Designing a minibinder against thioredoxin

The target is thioredoxin from Candidatus Woesearchaeota archaeon.

Target sequence: MKVYDNKTFAKAIEKGPVLVDFYADWCGPCRMLGPVLDELSQDDDFEGKLEFGKVSTEDYPELAEANNVQGIPCLIIFKNGAEETRIVGFAPKAVMKVKIKSALESIK

Starting binder sequence: SFLWFFRDDEELLEYLKEFYDSMRNQFDRVRREGRDLRYAFRFRFRYFRELREEYDVGENPELGEIVQKIQDLMAEIRAEEAAQ

In silico complex, binder last:
């Protein structure tokens, strides 16, 4: 899963669709979600269809603020430079897969 | 709930010690890099506030001690932020 800075984030959301995990290393639920997203990024349902990346709220708090991230973990799917939808909080892999798949399908 | 990981006081205590250590390290790093303190700790302060609302940490002496250390560090960070 790609780790974005200010420039790579801006470029990634321009093309989309891209799922961005806003996280911090000290955040317990974030630590559990990271491996789940790494696995899902390789899943046939998403590989080649949805880019997965992450932004550290410790390193880039301004990106989190600009996107109205109120708590972490926060997953935002972007397309054409704009937020399409968000998923807040941790869920086990099977549940998260359904949520992300449904979100991606709602975007078309 | 995002706090379901803490099933007992021992698990919470271990986490809070780690939380403190990482916050101290981040504070040192932010100062060294000359970064803006106003935004650097907002999620930490929010997460800690919400954790305290969900867990009564004041009745366990060991939890009380680490909570006080975290609060003192947050006060130190706020004081430095005000001086920026």
């Amino acid at each position: 899963m790609k780790v974005y800075d200010n420039k790579t984030f801006a470029k990634a959301i321009e093309k989309g669709p891209v799922l961005v995990d806003f996280y911090a290393d000290w955040c317990g639920p974030c630590r559990m979600l990271g491996p789940v997203l790494d696995e899902l990024s390789q899943d046939d349902d998403f590989e080649g269809k949805l880019e997965f990346g992450k932004v550290s709220t410790e390193d880039y708090p301004e990106l989190a603020e600009a996107n109205n991230v109120q708590g972490i973990p926060c997953l935002i799917i972007f397309k054409n430079g704009a937020e399409e939808t968000r998923i807040v909080g941790f869920a086990p892999k099977a549940v998260m897969k359904v949520k992300i798949k449904s979100a991606l399908e709602s975007i078309k | 709930s995002f706090l379901w990981f803490f099933r007992d006081d021992e698990e919470l205590l271990e986490y809070l010690k780690e939380f403190y250590d990482s916050m101290r390290n981040q504070f040192d790093r932010v100062r060294r890099e000359g970064r803006d303190l106003r935004y650097a700790f907002r999620f930490r302060f929010r997460y800690f506030r919400e954790l305290r609302e969900e867990y009564d940490v004041g009745e366990n002496p060991e939890l009380g001690e680490i909570v006080q250390k975290i609060q003192d560090l947050m006060a130190e960070i706020r004081a430095e932020e005000a001086a920026q």

All structures and outcomes described here are computed rather than measured, and real binding may differ.

Pick the right word for the binding of the variant with the binder changes Phe5→Met/Arg29→Asp: stronger or weaker?

Prediction: Weaker, so the starting design remains the current lead. In a binder loop, Phe5 rests against the target's Gly28, Pro29 and Met32, and methionine gives up the Met32 contact. On the binder's first helix, Arg29 forms a salt bridge with target Asp59, whereas the negatively charged aspartate finds no lasting partner. Either loss could be responsible.

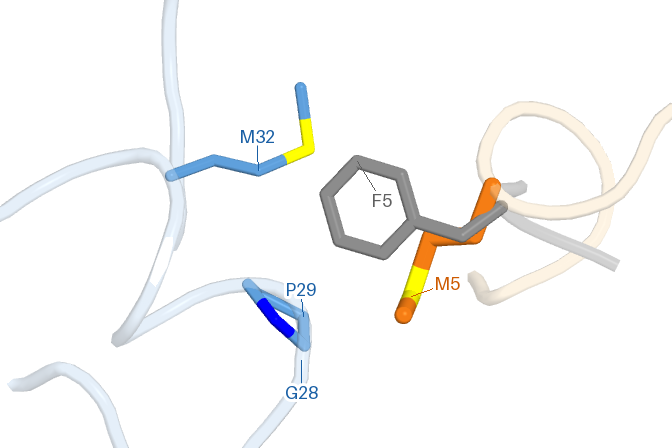
Phe5→Met is shown near target Gly28, Pro29 and Met32, with the old side chain gray, the new one orange and target residues blue. The close-ups each come from a single predicted structure, whose polar contacts are dashed; the text counts only contacts that most of the models share.

Answer with up, down or flat: how does Tyr15→Val affect binding?

Prediction: Down, by a lot. Tyr15, on the binder's first helix, hydrogen bonds to the backbone of target Trp26. Valine's side chain cannot make that bond, and it also favors helices less. Both may matter, but the variant has no reliable modelled position on the target from which to judge.

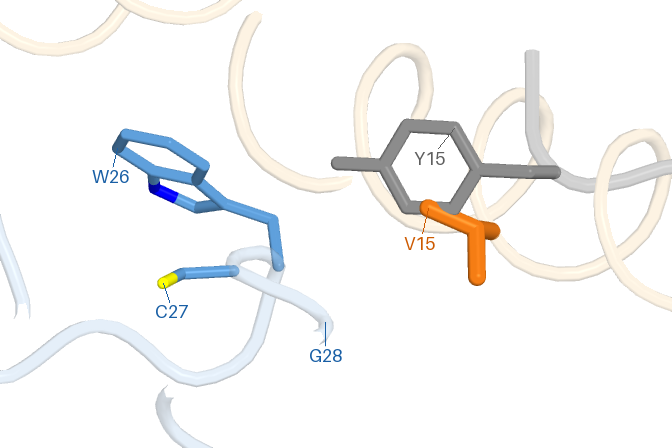
Tyr15→Val is shown with target Trp26, Cys27 and Gly28.

Does Tyr15→Trp/Ser22→His/Arg44→Tyr tend to improve or spoil binding?

Prediction: It tends to spoil it. All the new side chains lie against target Trp26, and binder Trp15 keeps the bond to its backbone. On the binder's second helix, Tyr44 replaces arginine's salt bridge to target Glu58 with hydrogen bonds to Glu58 and Trp26, while binder Arg46 stops packing against target Gln70. These mixed gains and losses do not clearly explain the decline.

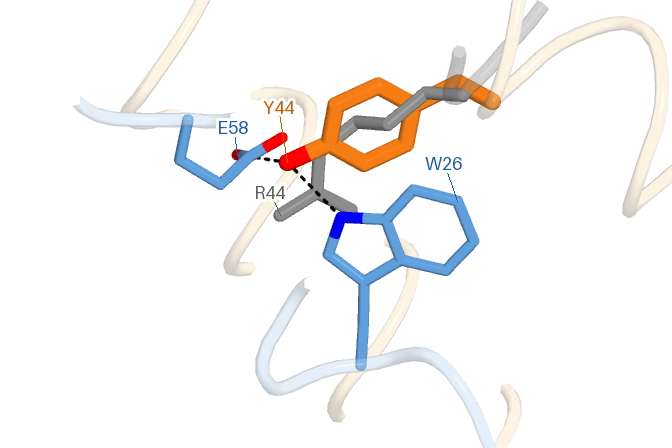
Arg44→Tyr is shown with target Trp26 and Glu58.

In what direction, if any, would Glu18→Lys/Phe19→Ile/Arg35→Asp move binding?

Prediction: Sharply downward. In the current lead, binder Glu18 pairs with target Arg31, binder Phe19 leans on target Trp26, and the binder's loop residue Arg35 hydrogen bonds to the backbone of target Glu58. The variant cannot be placed with confidence. Repulsion is a plausible cause, since lysine would face a positive arginine and aspartate an acidic patch, though losing the aromatic ring may also contribute.

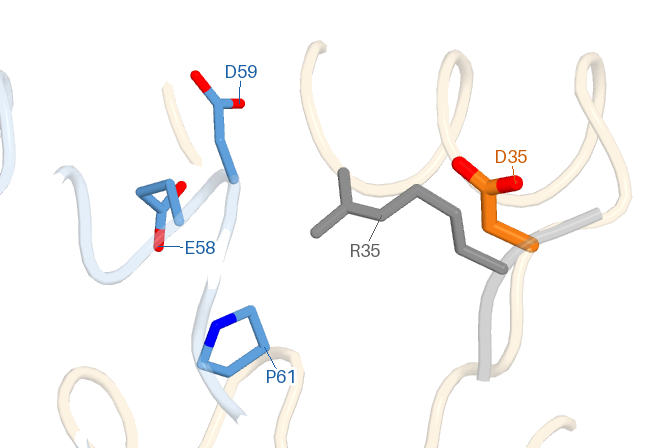
Arg35→Asp is shown with target Glu58, Asp59 and Pro61, the variant overlaid on the earlier design's pose.

Is binding stronger or weaker with Arg29→Lys/Ala40→Glu/Arg44→His?

Prediction: Much weaker. The binder's Arg29 and Arg44 form salt bridges with target Asp59 and Glu58 respectively, while its Ala40 only grazes target Glu58 and Pro61. A glutamate at position 40 would bring bulk and negative charge to this acidic surface, just as the mostly neutral histidine removes a positive charge. That remains an inference, because no dependable complex emerges for the variant.

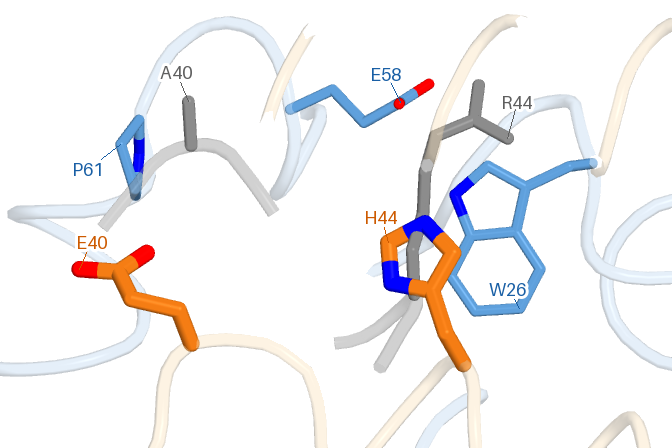
Arg44→His and Ala40→Glu are shown with target Trp26, Glu58 and Pro61.

Up, down or flat: where does Trp4→Gly/Glu18→Leu take binding?

Prediction: Far down, and the starting design is still the current lead. The binder's loop residue Trp4 covers target Met32 and Phe90, which glycine has no side chain to do. Leucine at position 18 cannot keep the salt bridge to target Arg31. The variant's placement is uncertain, and the effects of the two changes cannot be separated.

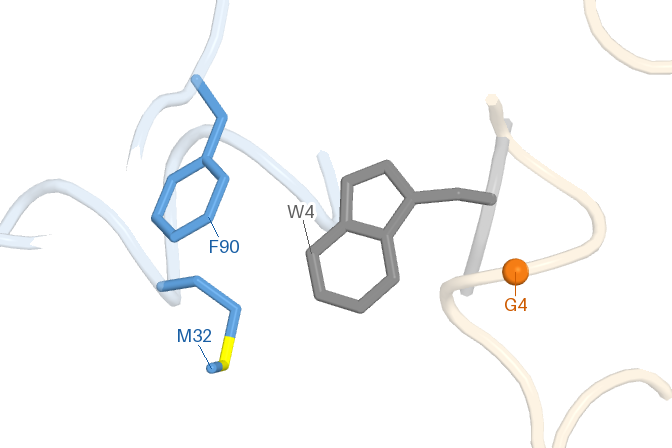
Trp4→Gly is shown with target Met32 and Phe90.

Would you expect Tyr15→Asp to improve or spoil binding?

Prediction: It improves it, and this variant becomes the current lead. Binder Asp15 hydrogen bonds to the backbone of target Gly28 instead of Trp26. Gly28 lies at the start of a helix, where exposed backbone amides often welcome a carboxylate, which may explain why aspartate helps where valine does not.

The effect spreads: binder Phe2, Ser22 and Tyr47 gain contact with target Pro29, Trp26 and Cys27 respectively. Meanwhile binder Trp4 leaves target Met32, and binder Gln26 leaves target Glu58.

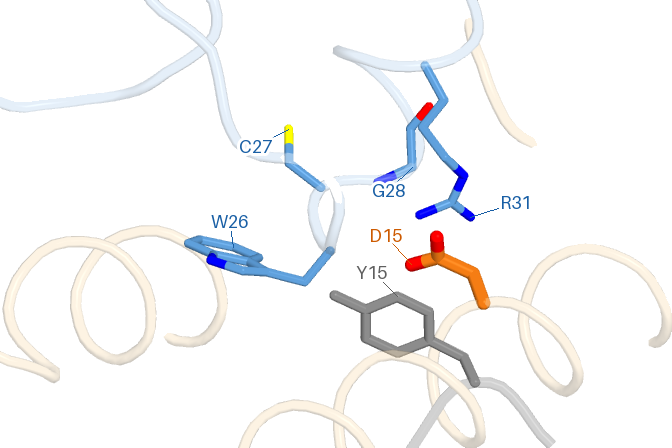
Tyr15→Asp is shown with target Trp26, Cys27, Gly28 and Arg31.

Which way, if any, would Tyr39→Leu/Phe43→Leu move binding?

Prediction: Strongly upward, and both changes join Asp15 in the current lead. Both sit on the binder's second helix. Tyr39 only brushes target Glu65, whereas Leu39 settles against Pro61, Glu62 and Glu65. Leu43 keeps phenylalanine's contacts with target Thr57, Val69 and Gln70 but gives up Trp26, Ala64 and Ile72.

The smaller, helix-friendly leucines may let the binder seat better. In keeping with that, its Gln26, Arg29 and Arg35 all engage target Glu58, although its Asp15 loses the bond to target Gly28. Neither leucine can be credited alone.

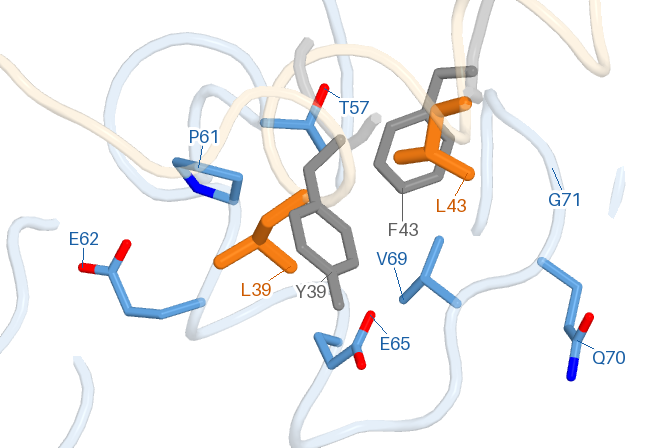
Phe43→Leu and Tyr39→Leu are shown with target Thr57, Pro61, Glu62, Glu65, Val69, Gln70 and Gly71.

Which word fits the binding of the Phe5→Tyr/Leu43→Phe variant: stronger or weaker?

Prediction: Weaker, so neither change is kept. Binder Tyr5 holds on to target Met32 but trades Gly28 and Pro29 for Phe90. The restored Phe43 adds contacts with target Pro61 and Ala64, yet binder Arg42 loses its hydrogen bond to the backbone of target Val69. The larger ring may disturb the helix's fit, or the shift in the loop may be the cost.

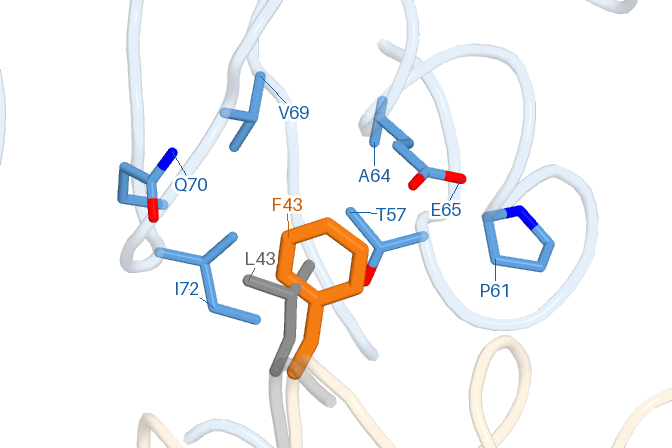
Leu43→Phe is shown with target Thr57, Pro61, Ala64, Glu65, Val69, Gln70 and Ile72.

Does binding go up, go down or stay flat with Phe5→Trp/Arg44→Lys?

Prediction: It goes down. Each new side chain keeps its predecessor's partners: target Gly28, Pro29 and Met32 for Trp5, and target Trp26 and Glu58 for Lys44. The losses appear elsewhere, as binder Gln26, Arg29 and Arg35 let go of target Glu58. Even conservative changes, it seems, can shift other parts of an interface.

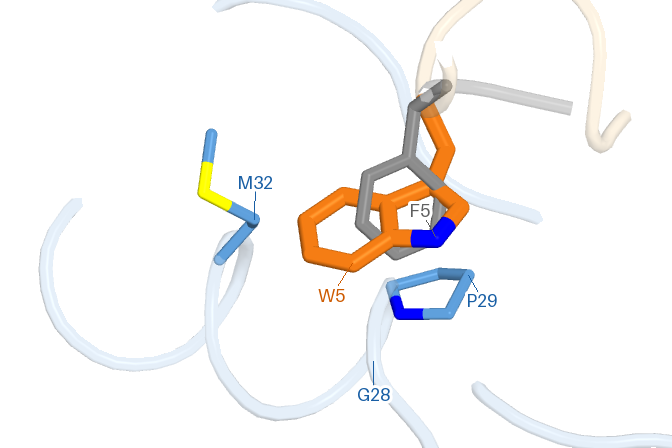
Phe5→Trp is shown with target Gly28, Pro29 and Met32.

Can you tell whether Glu18→Leu/Arg29→His/Leu43→Asp tends to improve or spoil binding?

Prediction: It spoils it badly. Binder position 18 hardly reaches target Arg31 before or after, while His29 loses the salt bridge to target Glu58. Asp43 abandons the target's Thr57, Val69 and Gln70 and touches Trp26 instead. Burying a charge where leucine fits is probably costly, though this variant does not isolate that effect.

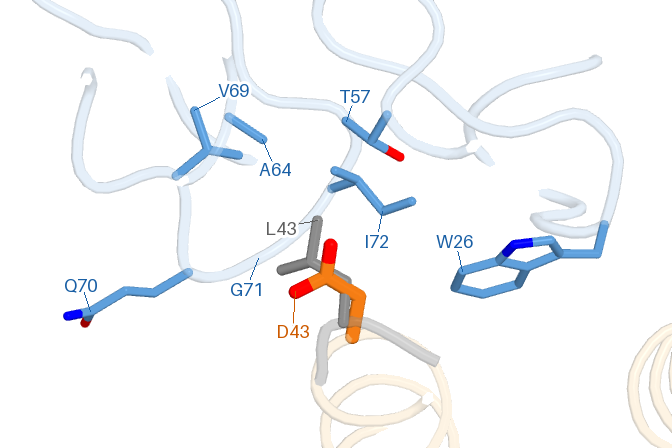
Leu43→Asp is shown with target Trp26, Thr57, Ala64, Val69, Gln70, Gly71 and Ile72.

In what direction, if any, does Trp4→Gly/Phe6→Trp/Glu18→Tyr shift binding?

Prediction: Upward, and all three changes enter the current lead. Binder Trp4 has no stable target contact by this stage, so glycine probably sacrifices little. Trp6 reaches target Pro29, where Phe6 has no steady partner, and neighboring Phe5 gains target Phe90. Binder Tyr18 lies against target Trp26 and Arg31, both flat groups that suit an aromatic ring, whereas glutamate only skims Arg31. The gain belongs to the set as a whole.

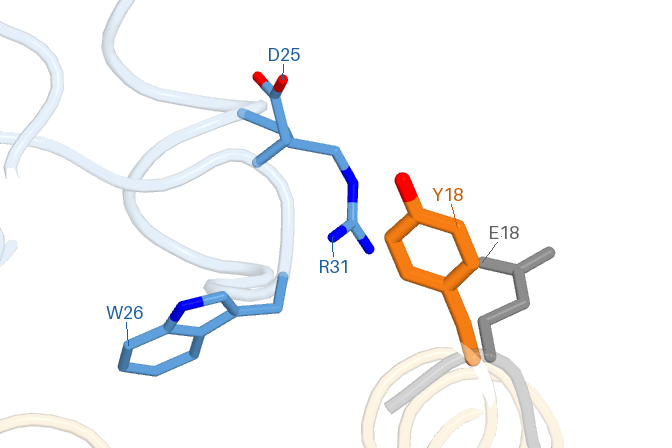
Glu18→Tyr is shown with target Asp25, Trp26 and Arg31.

Stronger or weaker: what does Ala40→Phe/Arg46→Lys/Tyr47→Lys make of binding?

Prediction: Much weaker. Binder Tyr47 spans target Trp26, Cys27 and Pro29 and hydrogen bonds to the Gly28 backbone. Lysine retains only Trp26 of these and bonds to the backbone of target Ile72. Binder Lys46 still hydrogen bonds to target Gln70 but lacks arginine's packing and backbone bond, while Phe40 makes fuller contact with target Pro61. Losing the tyrosine ring is a likely contributor, but it is not tested alone.

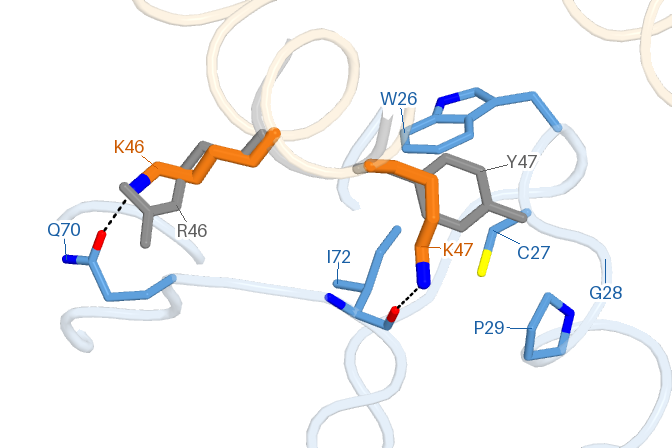
Tyr47→Lys and Arg46→Lys are shown with target Trp26, Cys27, Gly28, Pro29, Gln70 and Ile72.

Choose up, down or flat: how does Asp15→Arg/Arg44→Leu affect binding?

Prediction: Down. In the current lead, binder Asp15 forms a salt bridge with target Arg31. Arginine brings a like charge there and makes only glancing contact with target Gly28 and Met32, while binder Phe5 and Tyr18 lose some of their packing. Leu44 stays against target Trp26 but cannot pair with Glu58. From this variant alone, either lost bridge could matter.

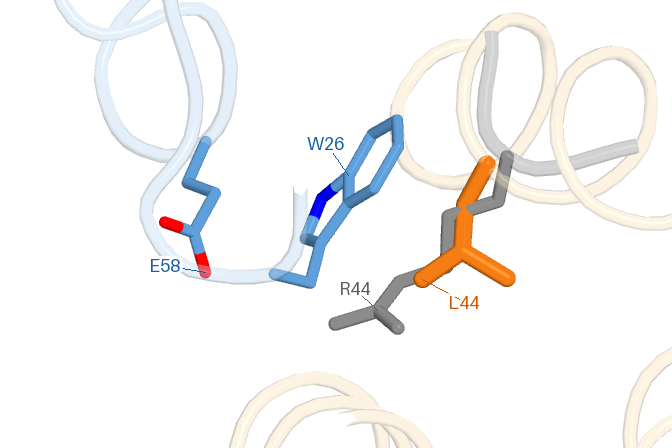
Arg44→Leu is shown with target Trp26 and Glu58.

Is Arg44→Pro likely to improve or spoil binding?

Prediction: It seems to do neither, and the current lead keeps Arg44. Proline still touches target Trp26, and binder Met23 joins it there, perhaps offsetting the lost salt bridge to target Glu58. Proline usually strains a helix, so the tolerance is surprising. It suggests that this bridge is dispensable here, and that Asp15→Arg may be the more harmful change in the previous variant.

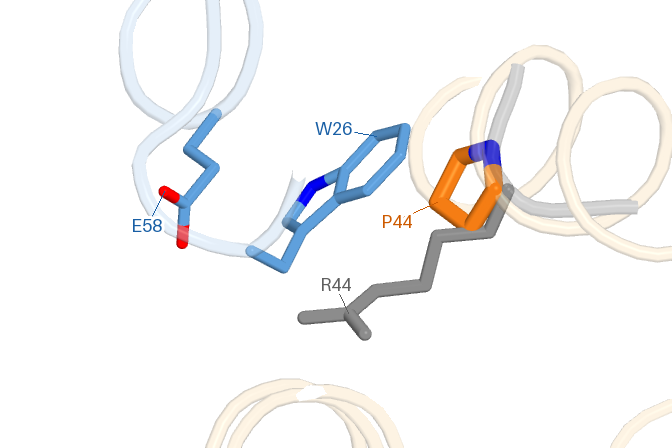
Arg44→Pro is shown with target Trp26 and Glu58.

Which way, if at all, would Glu59→Ala move binding?

Prediction: No direction; it stays about level, and the change is not kept. Binder position 59 lies in a loop, and neither side chain makes a lasting contact with the target, which probably explains the indifference.

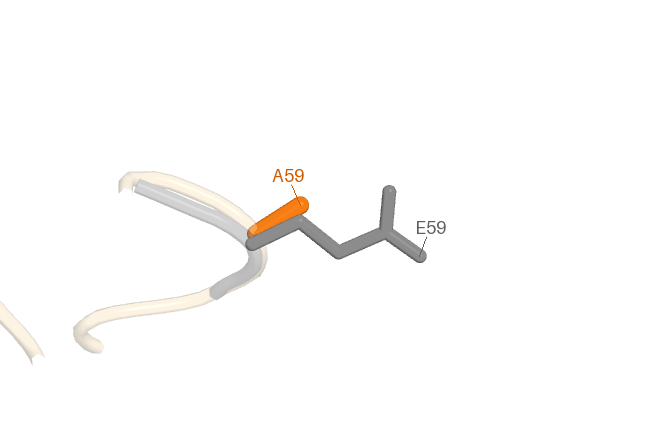
Glu59→Ala is shown, with no target residue near enough to draw.

The best design overall carries Trp4→Gly/Phe6→Trp/Tyr15→Asp/Glu18→Tyr/Tyr39→Leu/Phe43→Leu. It is predicted to bind far better than the starting design, and its interface is modelled with confidence.

Final binder sequence: SFLGFWRDDEELLEDLKYFYDSMRNQFDRVRREGRDLRLAFRLRFRYFRELREEYDVGENPELGEIVQKIQDLMAEIRAEEAAQ

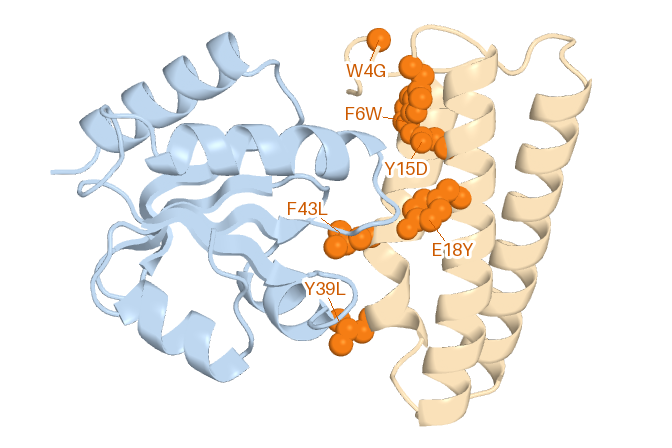
The final complex is shown with the target pale blue, the binder pale orange and the side chains that differ from the start as orange spheres.

The predictions favor a binder that surrounds the target's Trp26 to Pro29 stretch with aromatic rings. The binder's Phe2, Phe5 and Trp6 gather at target Pro29, with Phe5 extending to Met32 and Phe90, while its Tyr18, Phe19 and Tyr47 meet target Trp26. At binder position 15, near target Gly28 and Arg31, they favor aspartate, the only improvement traced to a single change.

Along the second helix, they favor leucines at binder positions 39 and 43, taken as a pair, over larger rings. Arginines supply much of the polar contact: binder Arg29 and Arg35 hold target Glu58, Arg38 pairs with target Glu65, and Arg42 and Arg46 bond to the target backbone at Ala64, Val69 and Gln70. Binder position 44 touches target Trp26, but its salt bridge appears optional in the final design.

The predictions disfavor valine at binder position 15. With less certainty, because these changes come in combinations, they also argue against a positive charge at 15, acidic side chains at 29, 35, 40 or 43, and replacing Phe5 or Tyr47.